Student: The target is the polymerase nucleotidyl transferase domain-containing protein from Caenispirillum salinarum.

Target sequence: MDVVRERQVAARRARAVAAARAIAAEHAALGIETWVFGSLVSGRFGVASDLDLAVRCPHARKYAIESRAQEIAGDIPVEIAYLDELREPWTSRILSEMVDAASLR

Starting minibinder: MSENEKKLKYLKTVLVHLREKLARRPGIKGVEEFRRMIEALRRKIEKAEKLEDEEEKAKVLEEAFDLKDKIKEEFRYTVLEEEEEEEQ

Folding the sequences together gives this model.
Amino acid sequence: MDVVRERQVAARRARAVAAARAIAAEHAALGIETWVFGSLVSGRFGVASDLDLAVRCPHARKYAIESRAQEIAGDIPVEIAYLDELREPWTSRILSEMVDAASLR
Amino acid sequence: MSENEKKLKYLKTVLVHLREKLARRPGIKGVEEFRRMIEALRRKIEKAEKLEDEEEKAKVLEEAFDLKDKIKEEFRYTVLEEEEEEEQ
């Protein structure tokens, strides 16, 4: 039972990493900067974790960004922090934590 | 699938996720207000789904997206505030 749960968490994490990379690649083609933060970066990604992304995106594109990211991530909830809309202390916390999706192992 | 149908599908997914987030924090400050806002979001989604006029449907969907953003923002800052209080 523990081995099965560990495999499920590892598989879920792998899907989240793949999704983050795919989302970042699509965003780059549109000129939208994207980074990853939260538990996927800290190593505490589990069965209930969200895929946390930080983006720089015009207001008019937010629905399309969120909808497409969620399609790519499947059943993993995507949470997007829009860097130009954040207030402190969230801005500083996210800027200090975030990494490029390509750097995820 | 029409643009409005895509928006409805996405909002329904978000509604599920918001319910799950709140369920994981039943003691969050303002939990009853979060419950009311999430129910209001559900009702807006239902209203938009039942409307036949695409222009009226789009207007209600815009209201639903604004409400969704408000819920997520308030939840985020409430969680941050509680974390700061725990660190005292």

Tutor: Every structure and binding outcome here is a computed prediction, not a measurement.

Student: The first round makes Tyr10→Ile and Leu80→Tyr in the binder. Tyr10 lies against the target's Tyr63, Glu66, Ser67 and Gln70 and hydrogen-bonds to Glu66, while Leu80 rests on target Pro89 and Trp90. Is the pair worth it?

Tutor: Probably not; binding is predicted to fall sharply. Ile10 reaches only target Ser67, and Tyr80 only Trp90. Losing the broad ring at position 10 may be the cost, but the two changes are not separated here. The starting design remains our template, the best design so far.

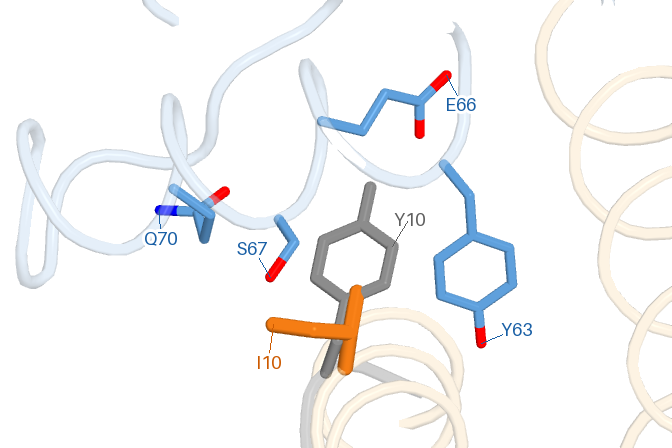
Tyr10→Ile beside target Tyr63, Glu66, Ser67 and Gln70, with the old side chain gray, the new one orange and target residues blue. Throughout, dashed lines are the polar contacts of just the one model drawn; the discussion ignores those that don't recur across predictions.

Student: Binder Ser2 sits in a loop, with no lasting target contact. In which direction does Ser2→Thr push binding?

Tutor: Nowhere; it is predicted to stay put. Thr2 also stays clear of the target, so its extra methyl presumably has nothing to act on.

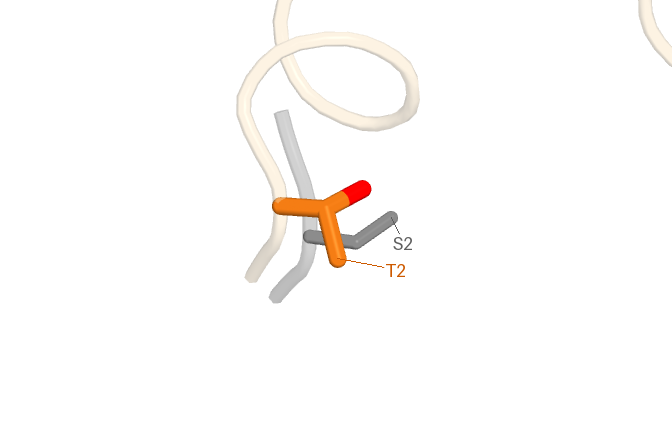
Ser2→Thr, with no target residue close enough to be drawn.

Student: Binder Leu80 touches target Pro89 and Trp90. Does Leu80→Phe retain, exceed or fall short of the template's binding?

Tutor: It retains it, in the model. Phe80 keeps both neighbors and reaches target Arg93, while binder Arg76 gains a salt bridge to target Glu79. The added contacts bring no clear benefit, so the template stands.

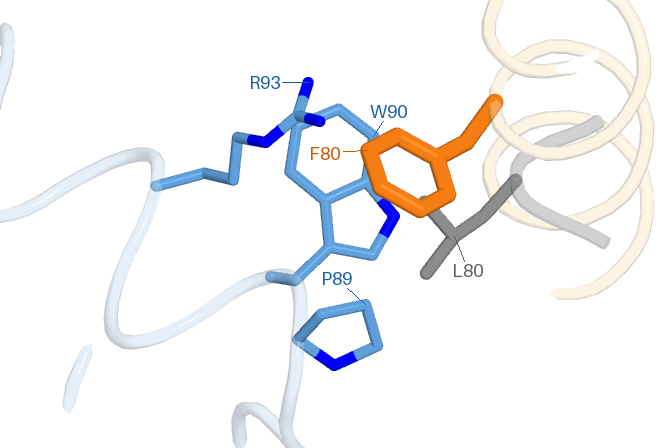
Leu80→Phe with target Pro89, Trp90 and Arg93.

Student: Lys7, in the binder's first helix, leans on target Tyr63. After Lys7→Asn, does binding go down?

Tutor: No, it is expected to stay level. The shorter Asn7 loses that contact, while binder Asp69 hydrogen-bonds to target Tyr63 and binder Glu84 pairs with target Arg93. Either these compensate or the lysine contributes little. We keep Lys7.

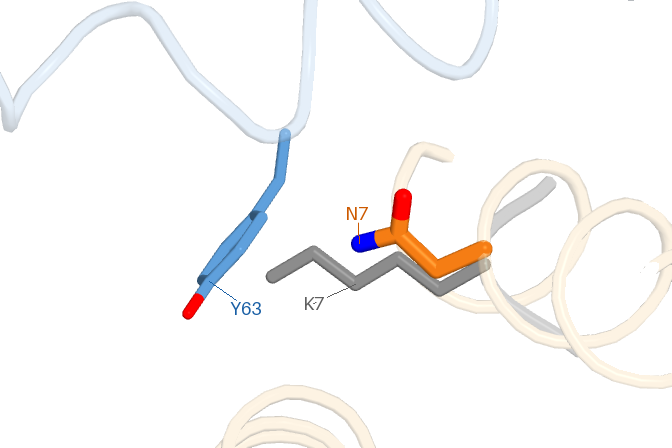
Lys7→Asn next to target Tyr63.

Student: Back to binder Tyr10, spread over target Tyr63, Glu66, Ser67 and Gln70. How is binding affected by Tyr10→Met alone?

Tutor: Negatively, and the predicted loss is large. Met10 touches only target Tyr63, and binder Tyr77 loses its hydrogen bond to the backbone of target Arg87. A flexible hydrophobic chain apparently cannot cover this target helix as a flat ring does.

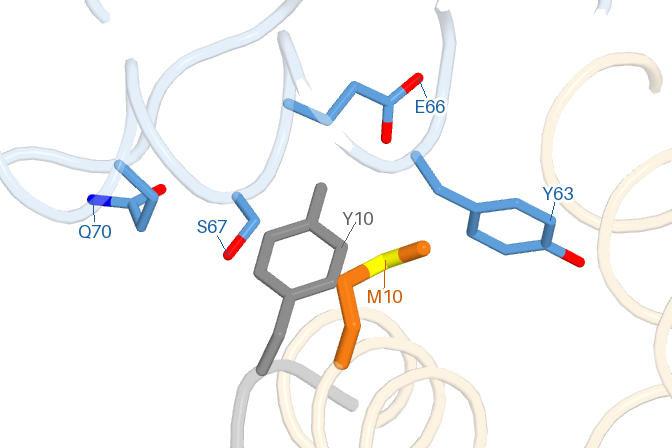
Tyr10→Met against target Tyr63, Glu66, Ser67 and Gln70.

Student: Thr13, one turn along the binder helix, contacts target Gln70. Would binding be better or worse after Thr13→Lys?

Tutor: Neither; it is predicted to be similar. Lys13 only grazes target Gln70 and Gly74, which suggests a tolerant position at the rim of the interface. The template is unchanged.

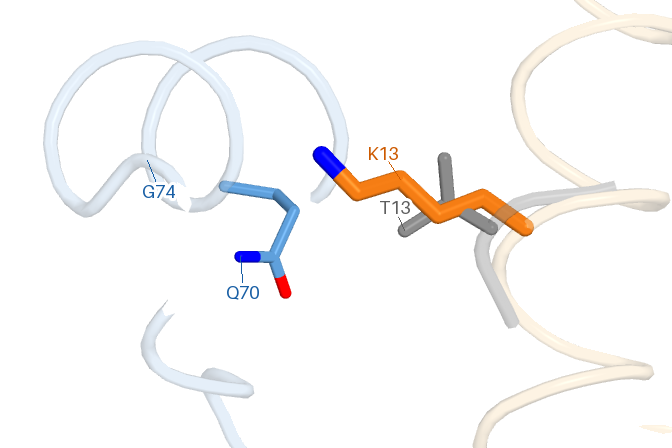
Thr13→Lys near target Gln70 and Gly74.

Student: Binder His17 meets target Gln70 and Pro77, and Arg76, in the binder's third helix, lies against target Trp90. Is His17→Trp with Arg76→Ile worth making?

Tutor: Probably not; predicted binding falls. Trp17 keeps target Pro77 but loses Gln70, and Ile76 has no stable partner. Isoleucine may lack the reach, or tryptophan may fit poorly, and this round cannot tell which matters.

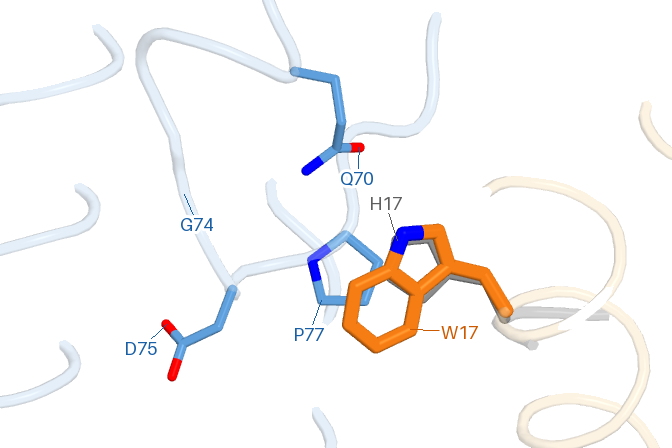
His17→Trp with target Gln70, Gly74, Asp75 and Pro77.

Student: In the binder's third helix, Asp66 has no persistent target contact, and Leu80 sits on target Pro89 and Trp90. Which way do Asp66→Asn and Leu80→Phe together push binding?

Tutor: Upward, by prediction, and both enter the template. Asn66 brushes target His59, and Phe80 again adds target Arg93. Binder Phe65 also gains target Lys62 and Glu66, and binder Glu84 forms a salt bridge with Arg93. Since Phe80 alone is neutral, removing the charge at binder position 66 seems to matter, by itself or together with the ring.

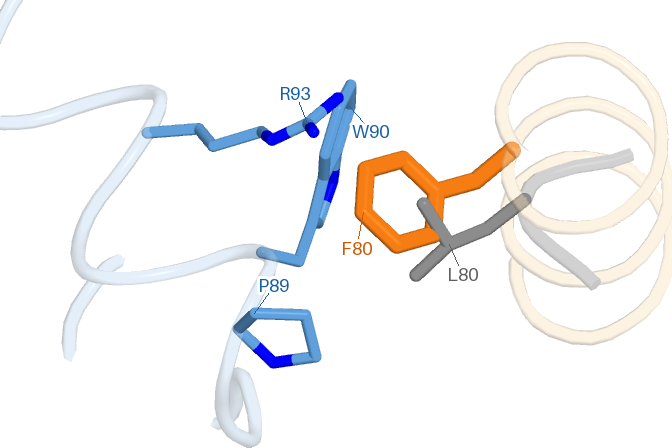
Leu80→Phe beside target Pro89, Trp90 and Arg93.

Student: Binder His17 now touches target Pro77, and binder Lys21 forms a salt bridge with target Asp50. Does His17→Leu plus Lys21→Tyr match, exceed or fall short of the template?

Tutor: It falls far short in predicted binding. Leu17 still meets Pro77, and Tyr21 lies against target Asp50 and Glu79, hydrogen-bonding to both. Those acids plausibly prefer a positive charge to a neutral hydroxyl, though losing His17 may also hurt.

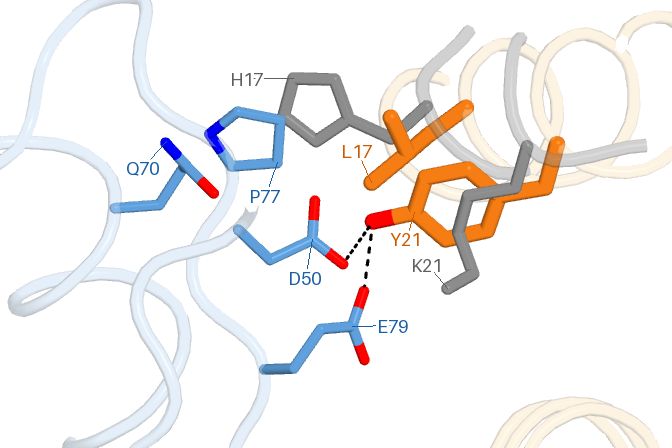
Lys21→Tyr and His17→Leu with target Asp50, Gln70, Pro77 and Glu79.

Student: Binder Glu3 skims target Tyr63. Binder Asp69 pairs with target Lys62 but sits near the like charge of target Glu66. Does binding drop after Glu3→Gln and Asp69→Asn?

Tutor: No, it is computed to stay level, and neither is kept. Gln3 leaves the target, and Asn69 has only a faint contact with target Glu66. Giving up an attraction and a repulsion together may roughly cancel.

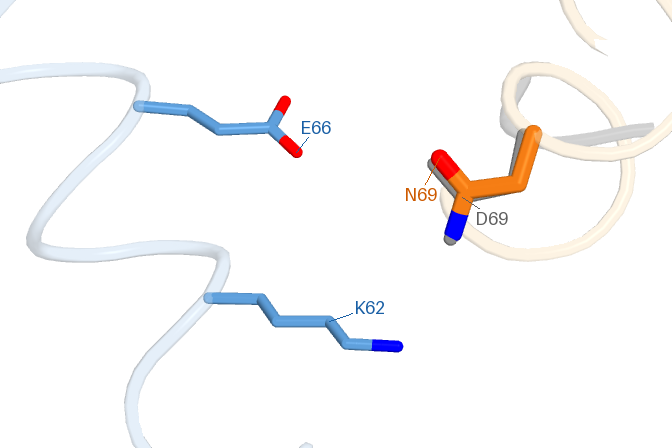
Asp69→Asn near target Lys62 and Glu66.

Student: Binder Glu81, in the third helix, has no regular target partner. What does Glu81→Arg do to binding?

Tutor: Nothing much, according to the prediction. Arg81 finds no partner either, probably why reversing the charge is tolerated. The template keeps Glu81.

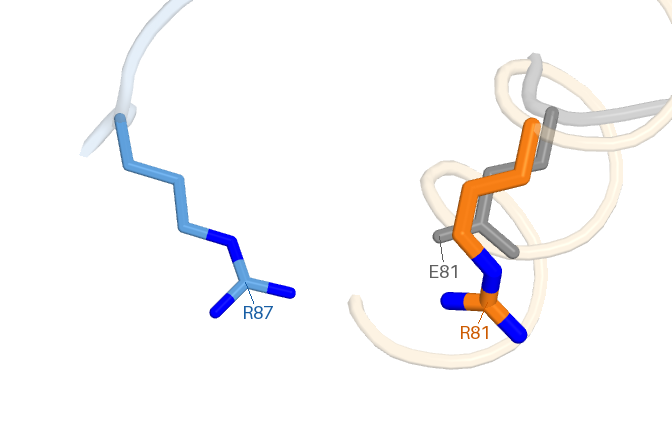
Glu81→Arg with target Arg87.

Student: Binder Lys21 pairs with target Asp50, while binder Arg76 touches target Trp90 and hydrogen-bonds to the backbone of target Ile80. Better or worse after Lys21→Trp and Arg76→Pro?

Tutor: Much worse, the model suggests, and the binder shifts on the target. Trp21 holds no contact, and Pro76 sits against target Arg87 and Trp90 without the hydrogen bond. Two positive charges are gone, and proline tends to disrupt helices, so either change could be responsible.

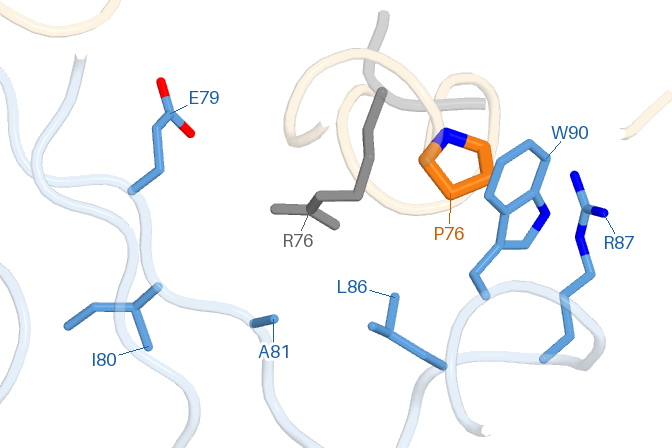
Arg76→Pro among target Glu79, Ile80, Ala81, Leu86, Arg87 and Trp90.

Student: Binder Asp69 still bridges to target Lys62, close to target Glu66. Is Asp69→Ile worth a try?

Tutor: Probably, yes. A gain in binding is predicted, and Ile69 joins the template. It lightly touches target His59, Lys62 and Glu66, while binder Asn66 hydrogen-bonds to His59 and binder Tyr77 reaches target Leu86. Relief of repulsion may help, but the round with Asn69 also removes the charge and stays level. Isoleucine's nonpolar surface or better fit to a helix may supply the difference.

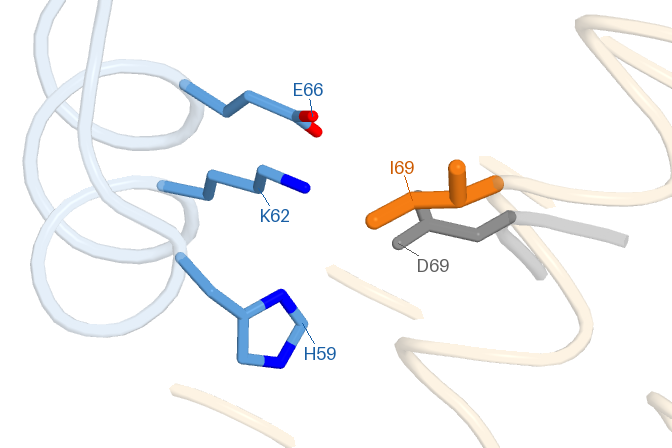
Asp69→Ile beside target His59, Lys62 and Glu66.

Student: Binder Arg24 rests on target Ala48, and in this template binder Glu81 contacts target Trp90. Where do Arg24→Gln and Glu81→Gln send binding?

Tutor: Downward, in the prediction. Gln24 hardly reaches Ala48, and Gln81 loses Trp90. The salt bridge from binder Glu83 to target Arg93 goes too, as does binder Phe80's contact with target Ile94. Both patches seem to loosen, so neither change takes the blame alone.

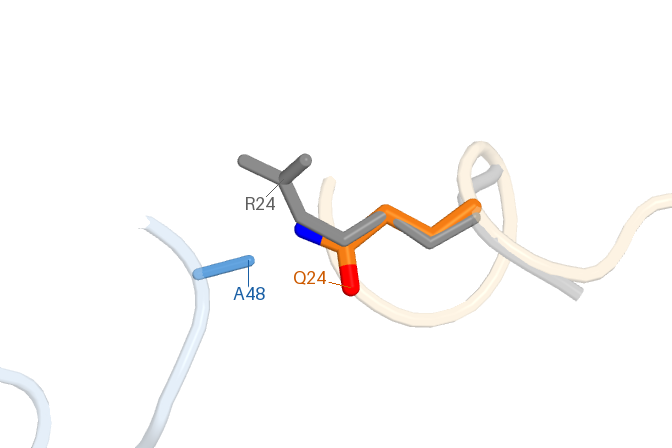
Arg24→Gln next to target Ala48.

Student: Binder Lys72 and Glu74 form salt bridges with target Glu79 and Arg87, respectively. Does Lys72→Gln with Glu74→Asp retain the template's binding, exceed it or fall short?

Tutor: It is predicted to exceed it, so both are carried forward. Gln72 still lies against Glu79, Asp74 loses touch with the target, and binder Tyr77 gives up its hydrogen bond to Arg87's backbone. Meanwhile, binder Lys21 gains a salt bridge to Glu79, and binder Arg24 hydrogen-bonds to the backbone of target Ala48. That rearrangement may outweigh the losses, but the contacts do not fully explain the gain.

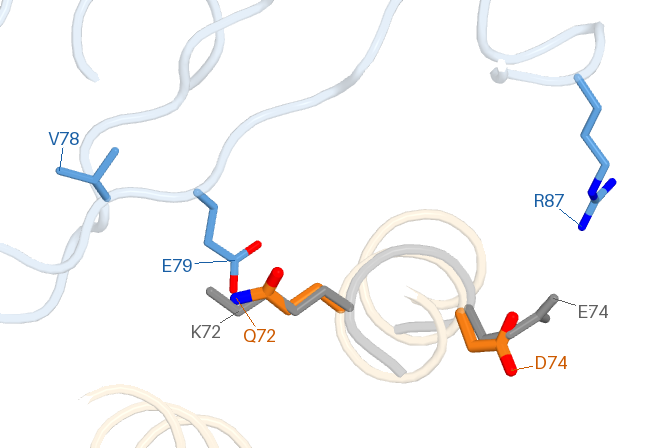
Lys72→Gln and Glu74→Asp with target Val78, Glu79 and Arg87.

Student: Binder Tyr10 still covers target Tyr63, Glu66, Ser67 and Gln70, with a hydrogen bond to Glu66. After Tyr10→Phe, does binding go down?

Tutor: No, it is expected to hold level, and the template keeps Tyr10. Phe10 meets the same residues without the hydrogen bond. Set beside isoleucine and methionine, this suggests that the ring matters and the hydroxyl is dispensable.

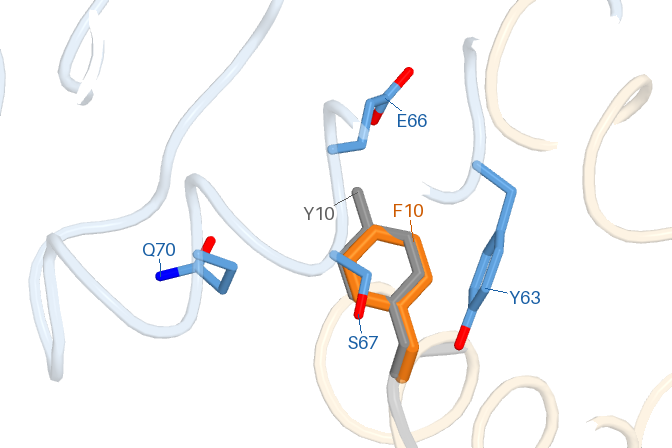
Tyr10→Phe against target Tyr63, Glu66, Ser67 and Gln70.

Student: Which design comes out best overall?

Tutor: The one carrying Asp66→Asn, Asp69→Ile, Lys72→Gln, Glu74→Asp and Leu80→Phe. It is predicted to bind far better than the start, with a confidently modeled interface.

Final sequence: MSENEKKLKYLKTVLVHLREKLARRPGIKGVEEFRRMIEALRRKIEKAEKLEDEEEKAKVLEEAFNLKIKIQEDFRYTVFEEEEEEEQ

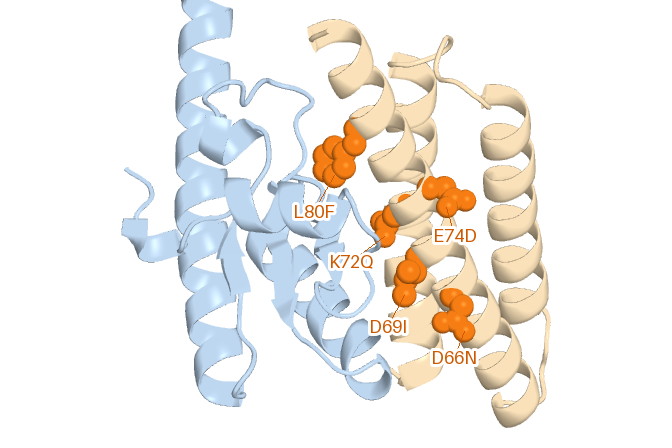
The final complex, with the target pale blue, the binder pale orange and side chains that differ from the start as orange spheres.

Student: So what does this target want from a binder?

Tutor: The predictions favor aromatic rings on two patches. Binder position 10, as tyrosine or phenylalanine, joins Phe65 on the target helix around Tyr63 and Glu66. Binder Tyr77 and Phe80 meet target Trp90, although phenylalanine alone does no better than leucine at 80.

They also favor long, positive side chains at binder positions 21 and 76, serving the target's acidic Asp50 and Glu79, and at 24, reaching target Ala48. That evidence comes from paired changes, as does the case for keeping His17. Binder Glu83 and Glu84 complement target Arg93. Near target His59, Lys62 and Glu66, the binder's neutral Asn66 and Ile69 are preferred to aspartates, and Gln72 with Asp74 is favored despite the salt bridges given up.

The predictions argue against aliphatic replacements at binder position 10 and, less certainly, against aromatics at 21 and isoleucine or proline at 76.